User: The target is a Roadblock/LAMTOR2 domain-containing protein from Tenacibaculum, and the starting design is a 76-residue minibinder.

Target: MDLKSIISKTNSKAIYLINEDGNILDFYSEENQSNTLKDKTAAFNTAIFNMSSHFLNTFYNAELNEIILKSNTQNIILIKHKQYIIALLSDENLNISLIELILKKEFNH

Binder: DVVFHFDPNKTKEYLFEQPGGILRHIIAYIDEDEDGDPMLVAIVTLEDPKGEETTVKVRIEIDGNRAILEREFIPN

Predicted starting complex, target first:
Amino acid sequence: MDLKSIISKTNSKAIYLINEDGNILDFYSEENQSNTLKDKTAAFNTAIFNMSSHFLNTFYNAELNEIILKSNTQNIILIKHKQYIIALLSDENLNISLIELILKKEFNH
Amino acid sequence: DVVFHFDPNKTKEYLFEQPGGILRHIIAYIDEDEDGDPMLVAIVTLEDPKGEETTVKVRIEIDGNRAILEREFIPN
Repeated sequence: MDLKSIISKTNSKAIYLINEDGNILDFYSEENQSNTLKDKTAAFNTAIFNMSSHFLNTFYNAELNEIILKSNTQNIILIKHKQYIIALLSDENLNISLIELILKKEFNH
Repeated sequence: DVVFHFDPNKTKEYLFEQPGGILRHIIAYIDEDEDGDPMLVAIVTLEDPKGEETTVKVRIEIDGNRAILEREFIPN
């Protein structure tokens, strides 16, 4: 998977490939980031995805596919792909439909 | 693996250590939206090995198979 290409196509700032346990399998960002910041980001995203997944299963009897986290300073999209979590981070509003299309083409087959 | 148990009438507290020496402390509870549907609220505190903490509050709304979260950055 070409993370640099995905960042360029989505106009995002950072991309993480994370396993279910919160380990970073791959990472790319245009800016250098400390290992501590990367570890905190992975821990946060994994916790939020797992909690939201269990909540959706418990109260809505449904499987969680993606999370859109919005704030006034940063947006995060988490997308489940098999047993992995893909996190994209951006300072700007993200085009969710475009991102989903790009990621499906990257994993398509 | 961590198993989450949500009680609509109680606040739950979770504490884990993550890779990289990050401690994860989560306070979660169930709230209701305007229609009375359940909504998850989570306050996540992350402590790095230097002891520096970051706390984020999220409100979790459901739209089909998608969760939409509004993040409030809690200062200090």

What is the site like?

Expert: It combines a largely hydrophobic helical face, including target F44, M51, F55 and Y60, with an exposed strand running from E66 to S71. The binder lays its sheet over that face and pairs its fifth strand with the target's. All structures and binding effects discussed here are computed, not measured.

User: Each mutant is compared with the parent, the best design so far. What about F6Y/E47W/R66Y?

Expert: Binder F6 rests on target H54 and F55, E47 has no steady partner, and R66 forms salt bridges with target E66 and E100. Predicted affinity is lower, with no reliable pose. Losing the salt bridges may matter, but the edits cannot be separated.

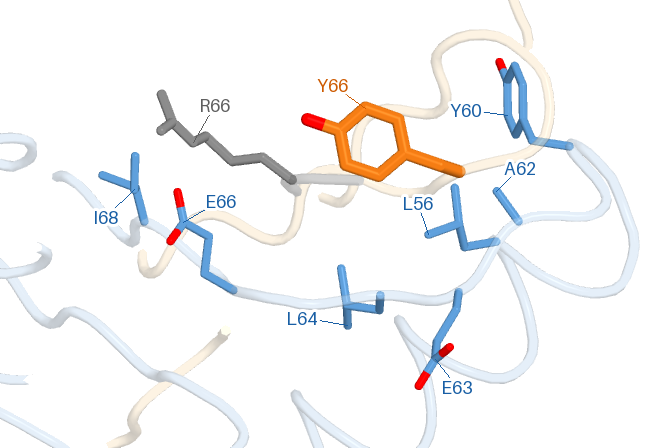
R66Y overlaid on the parent's pose near target E66 and I68, with the old side chain gray, the new one orange and target residues blue. Here and below, any dashes link polar atoms that lie close in one sampled model; a bond that most other predictions lack is treated as absent in the text.

User: And M39Y?

Expert: M39, in the binder's third strand, only grazes target F55. The modelled interaction gets weaker. No dependable pose emerges, and that marginal contact does not explain why.

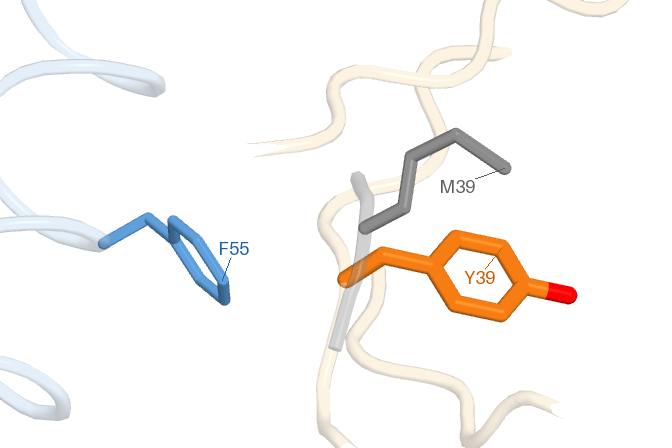
M39Y beside target F55.

User: What does I62W do?

Expert: Binder I62, in the fourth strand, sits against target F55, L56 and Y60. This mutant has lower predicted affinity. Its placement is uncertain, but tryptophan is probably too bulky here.

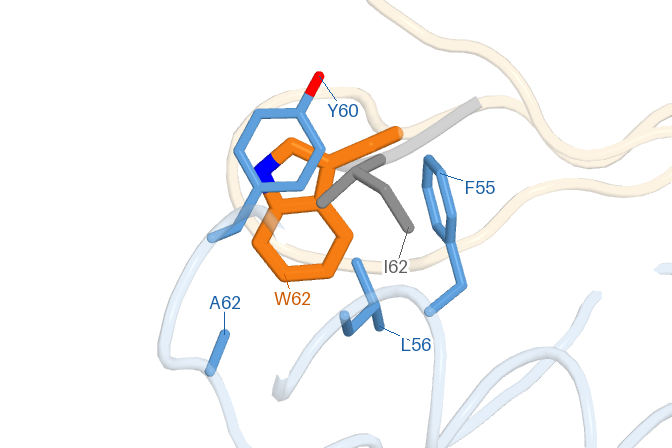
I62W with target F55, L56 and Y60.

User: How about D37Y?

Expert: Binder D37, in the third strand, just brushes target Y60. Tyrosine weakens the modelled interaction and leaves the pose unresolved. The contacts offer no clear cause.

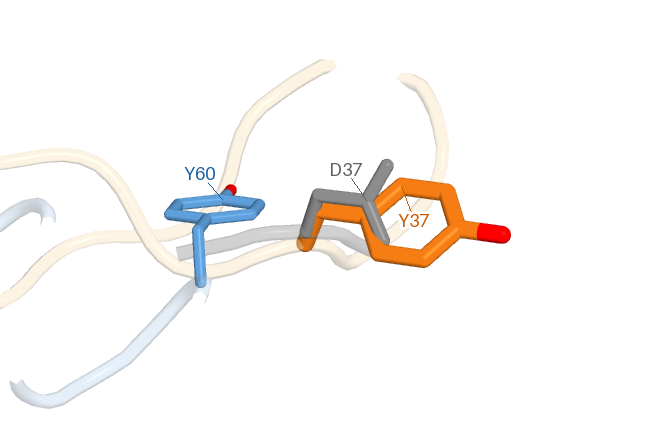
D37Y beside target Y60.

User: And G64D?

Expert: G64 lies in a binder loop, hardly touching target L56. Predicted affinity is lower, without a trustworthy pose. A charge may be unwelcome so near a hydrophobic patch.

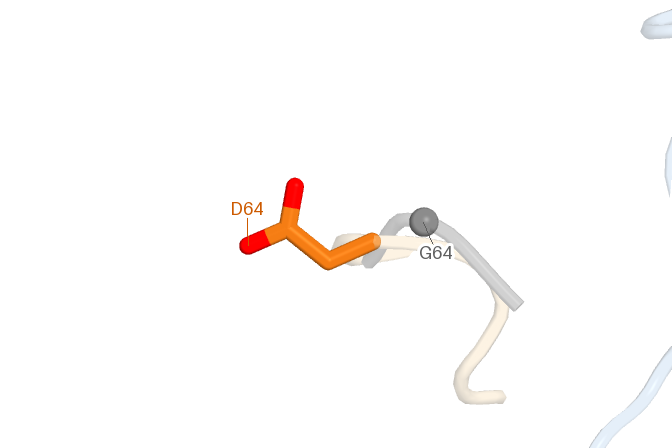
G64D, with no target residue close enough to draw.

User: What happens with F4T?

Expert: Binder loop residue F4 lies against target N50, M51 and H54, and its backbone hydrogen-bonds to H54. The modelled interaction gets weaker, and no pose is convincing. Threonine likely covers too little of this helical surface.

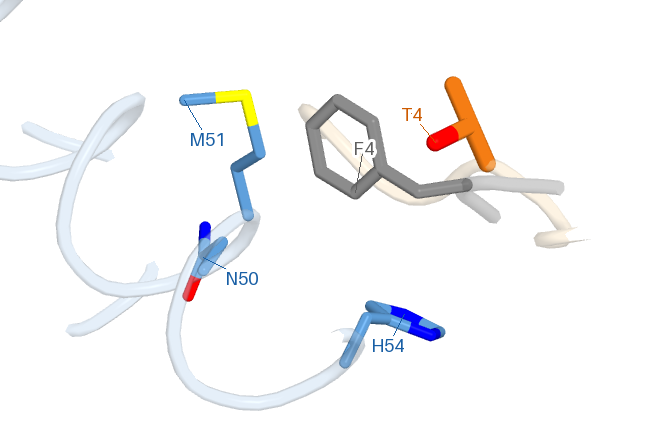
F4T with target N50, M51 and H54.

User: And F4Q?

Expert: It replaces the same ring, and predicted affinity is again lower, with the pose unsettled. Glutamine is longer than threonine, but a flexible polar chain seems a poor substitute for a flat aromatic face.

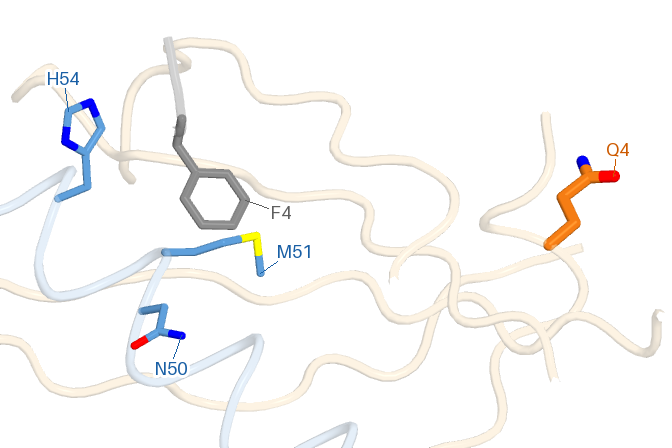
F4Q overlaid on the parent's pose near target N50, M51 and H54.

User: What about L69V?

Expert: Binder L69, in the fifth strand, contacts target I48, I67 and L69, while its backbone pairs with target I68 and K70. Predicted affinity is far higher, and this mutant becomes the parent. Valine keeps those contacts. Elsewhere, binder V58 now reaches target F44 and I48, and binder I22 reaches A43, although the hydrogen bond to target H54 and the salt bridge to E100 drop out. Valine is beta-branched, which suits a strand, and its shape may let the sheet settle closer.

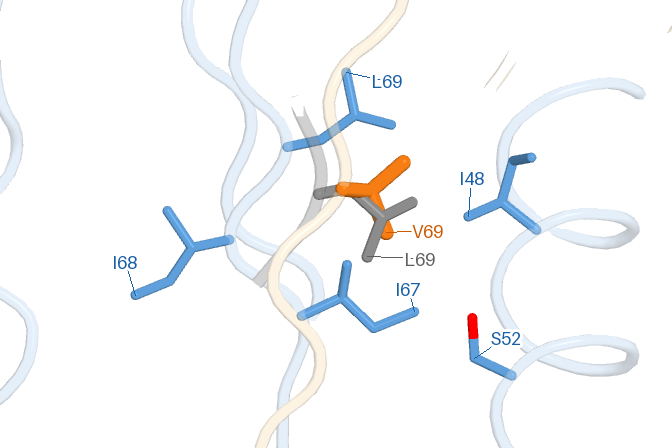
L69V with target I48, I67 and L69.

User: How does E52R fare?

Expert: Binder E52, in the fourth strand, hydrogen-bonds through its backbone to target K40. The modelled interaction gets far weaker, with no credible pose. Swapping a negative charge for a positive one plausibly repels that lysine.

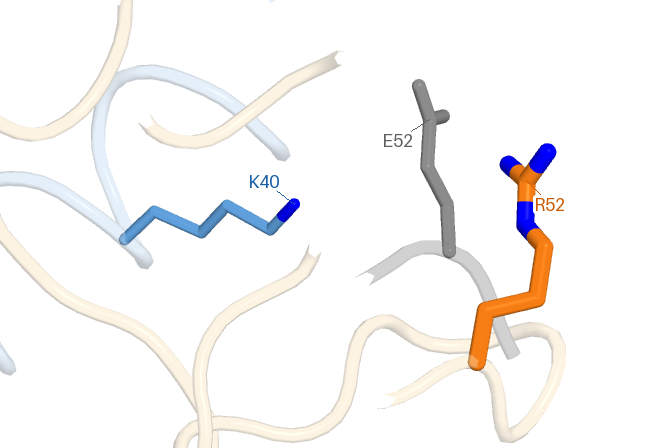
E52R overlaid on the parent's pose beside target K40.

User: And L46D?

Expert: Binder L46, in the third strand, leans on target K40 and F44. Predicted affinity is much lower, and the binder cannot be placed reliably. Even with a lysine nearby, burying a carboxylate against phenylalanine is probably costly.

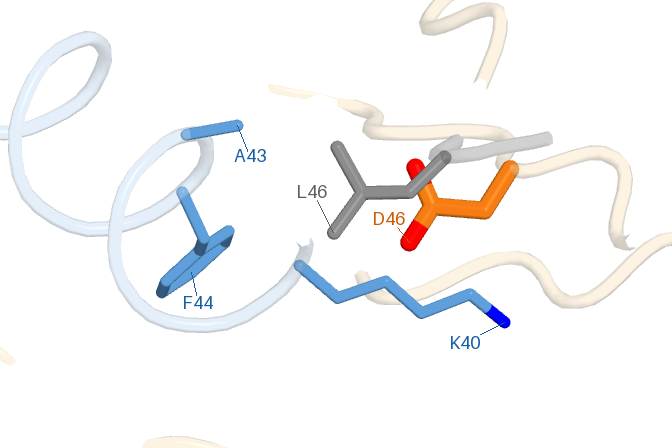
L46D with target K40, A43 and F44.

User: What about D37E/I62A/R71A?

Expert: Binder D37 skims target Y60, I62 meets target F55, L56 and Y60, and fifth-strand R71 touches target F44, S71 and I76. The modelled interaction gets stronger, so all three edits enter the parent. E37 remains peripheral, A62 retains target L56 and Y60, and A71 touches target L69 while still pairing with K70. Nearby packing shifts: binder P38 gains target Y60, for example, and binder V69 loses I48. Smaller side chains may ease the fit, but no single edit can take the credit.

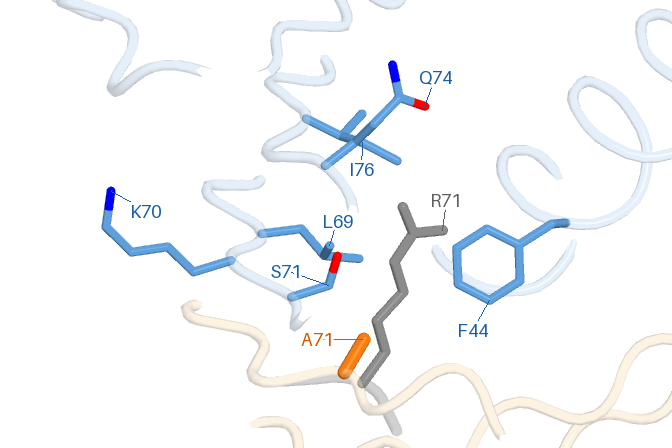
R71A with target F44, L69, S71 and I76.

User: And V3D?

Expert: Binder V3 is a loop residue without a steady target contact. Predicted affinity is about the same, so the parent stays. Binder D1 gains a hydrogen bond to target N50, but D3 finds no partner, which probably explains the indifference.

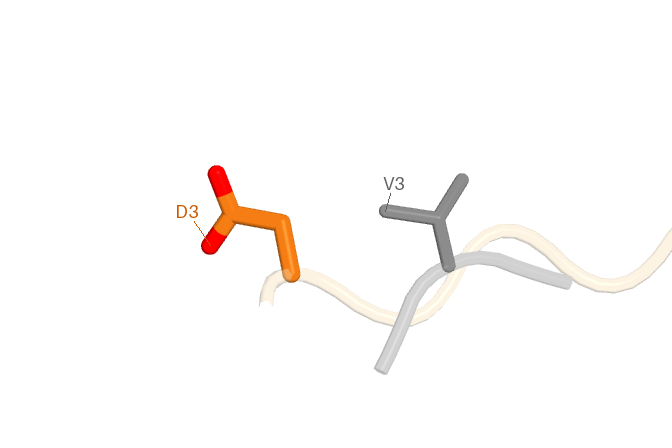
V3D, with the parent overlaid on the new pose and no target residue close enough to draw.

User: What does R24V do?

Expert: Binder R24, in the second strand, contacts target A43 and A47 and hydrogen-bonds to the A43 backbone. Predicted affinity is higher, making this the new parent. Valine only grazes A43, so added contact is not the explanation. It may favor the strand, or avoid the cost of holding a charge against a nonpolar patch.

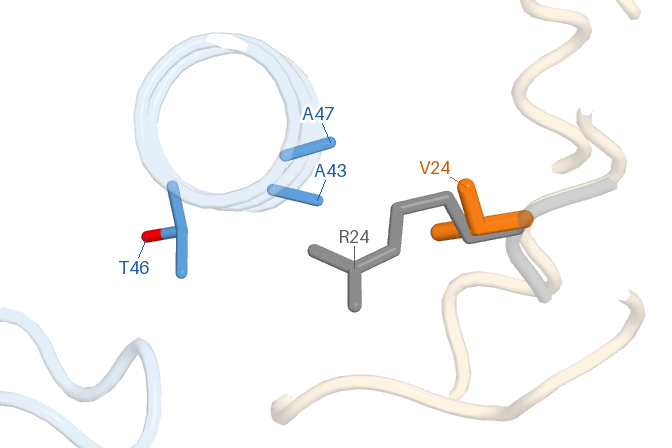
R24V with target A43, T46 and A47.

User: How about F4Y?

Expert: In this parent, binder F4 covers target N50, M51 and H54 and hydrogen-bonds to H54. The modelled interaction is essentially unchanged, and the edit is not kept. Tyrosine loses that backbone bond but preserves the packing. Taken with threonine and glutamine, this suggests that the ring is what matters.

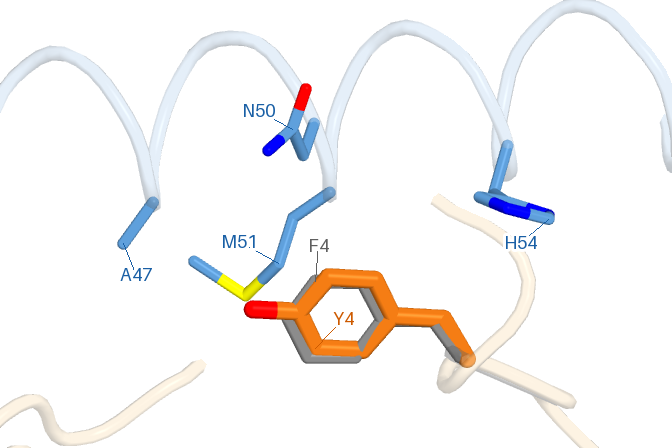
F4Y with target N50, M51 and H54.

User: And V56L/A62F/V69K?

Expert: Binder V56, in the fourth strand, touches target F44, A62 touches target L56 and Y60, and V69 touches target I67 and L69. The modelled interaction gets much weaker. Binder L56 keeps F44, and F62 meets target S52, F55 and L56, but K69 loses both packing and strand pairing. Binder P38 also leaves target F55 and F59. Lysine in a hydrophobic spot and bulk at position 62 could both contribute.

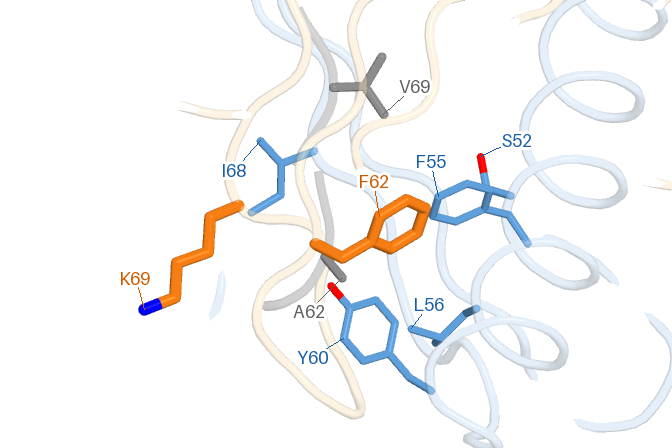
V69K and A62F near target F55, L56, Y60 and I68, with the parent overlaid on the new pose.

User: What about Q18N/E53Q/E72Y?

Expert: Binder Q18, in the first strand, contacts target A43, while E53 and E72 scarcely reach target K40 and N72, respectively. Predicted affinity holds roughly level, and the parent stays. N18 and Q53 behave like their predecessors, and Y72 now lies against N72. These strand positions appear tolerant, at least of this combination.

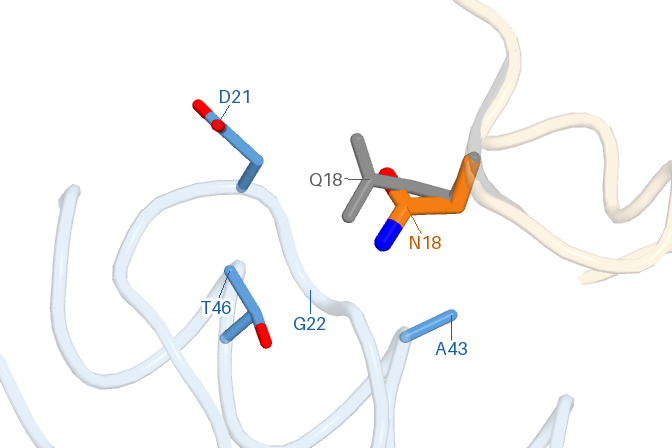
Q18N with target D21, G22, A43 and T46.

User: And F6H/G64M/V69I?

Expert: Binder F6 contacts target M51, H54 and F55, G64 brushes target L56 and A62, and V69 sits on target I67 and L69. The modelled interaction is about as strong as before, so the edits are not carried forward. H6 has no steady contact, M64 remains marginal, and I69 keeps valine's packing and pairing, consistent with a preference for beta-branching. Target Y60 now hydrogen-bonds to binder E37 instead of P38. Opposing effects could be cancelling.

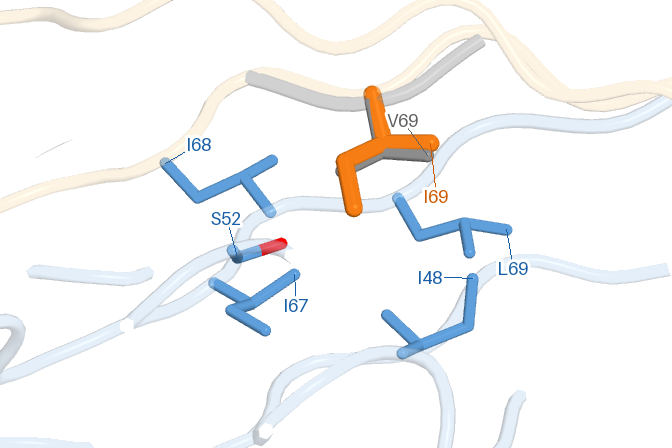
V69I with target I48, I67 and L69.

User: Which design is best overall?

Expert: The one carrying R24V/D37E/I62A/L69V/R71A. Its predicted affinity is far higher than the start's, and its interface is confidently modelled.

Sequence: DVVFHFDPNKTKEYLFEQPGGILVHIIAYIDEDEDGEPMLVAIVTLEDPKGEETTVKVRIEADGNRAIVEAEFIPN

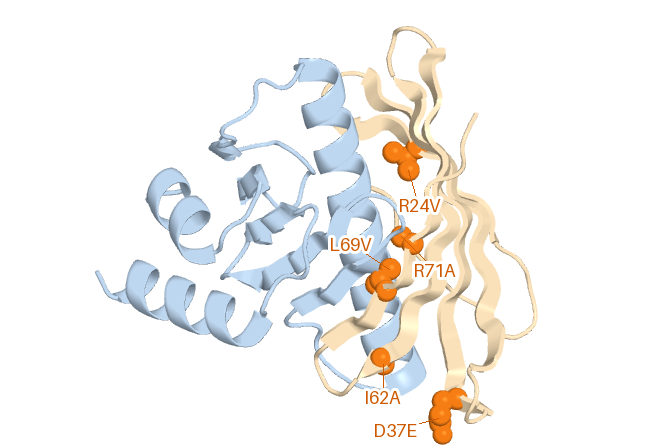
The final complex, with the target pale blue, the binder pale orange and side chains that differ from the start as orange spheres.

User: What does this target want from a binder?

Expert: The predictions favor backbone pairing along the target's exposed strand, through binder positions 65, 67, 69 and 71, next to a hydrophobic face covering its helices. The clearest preference is for valine over leucine at binder 69, where isoleucine also appears acceptable. They also favor an aromatic ring at 4, leucine at 46 against target F44, and valine over arginine at 24. Alanines at 62 and 71, and an arginine at 66 facing target E66 and E100, look suitable too, though that evidence comes from combined edits.

The things to avoid are positive charge at binder 52 near target K40, aspartate at 46 or 64, tyrosine at 37 or 39, large aromatics at 62 and, probably, lysine at 69.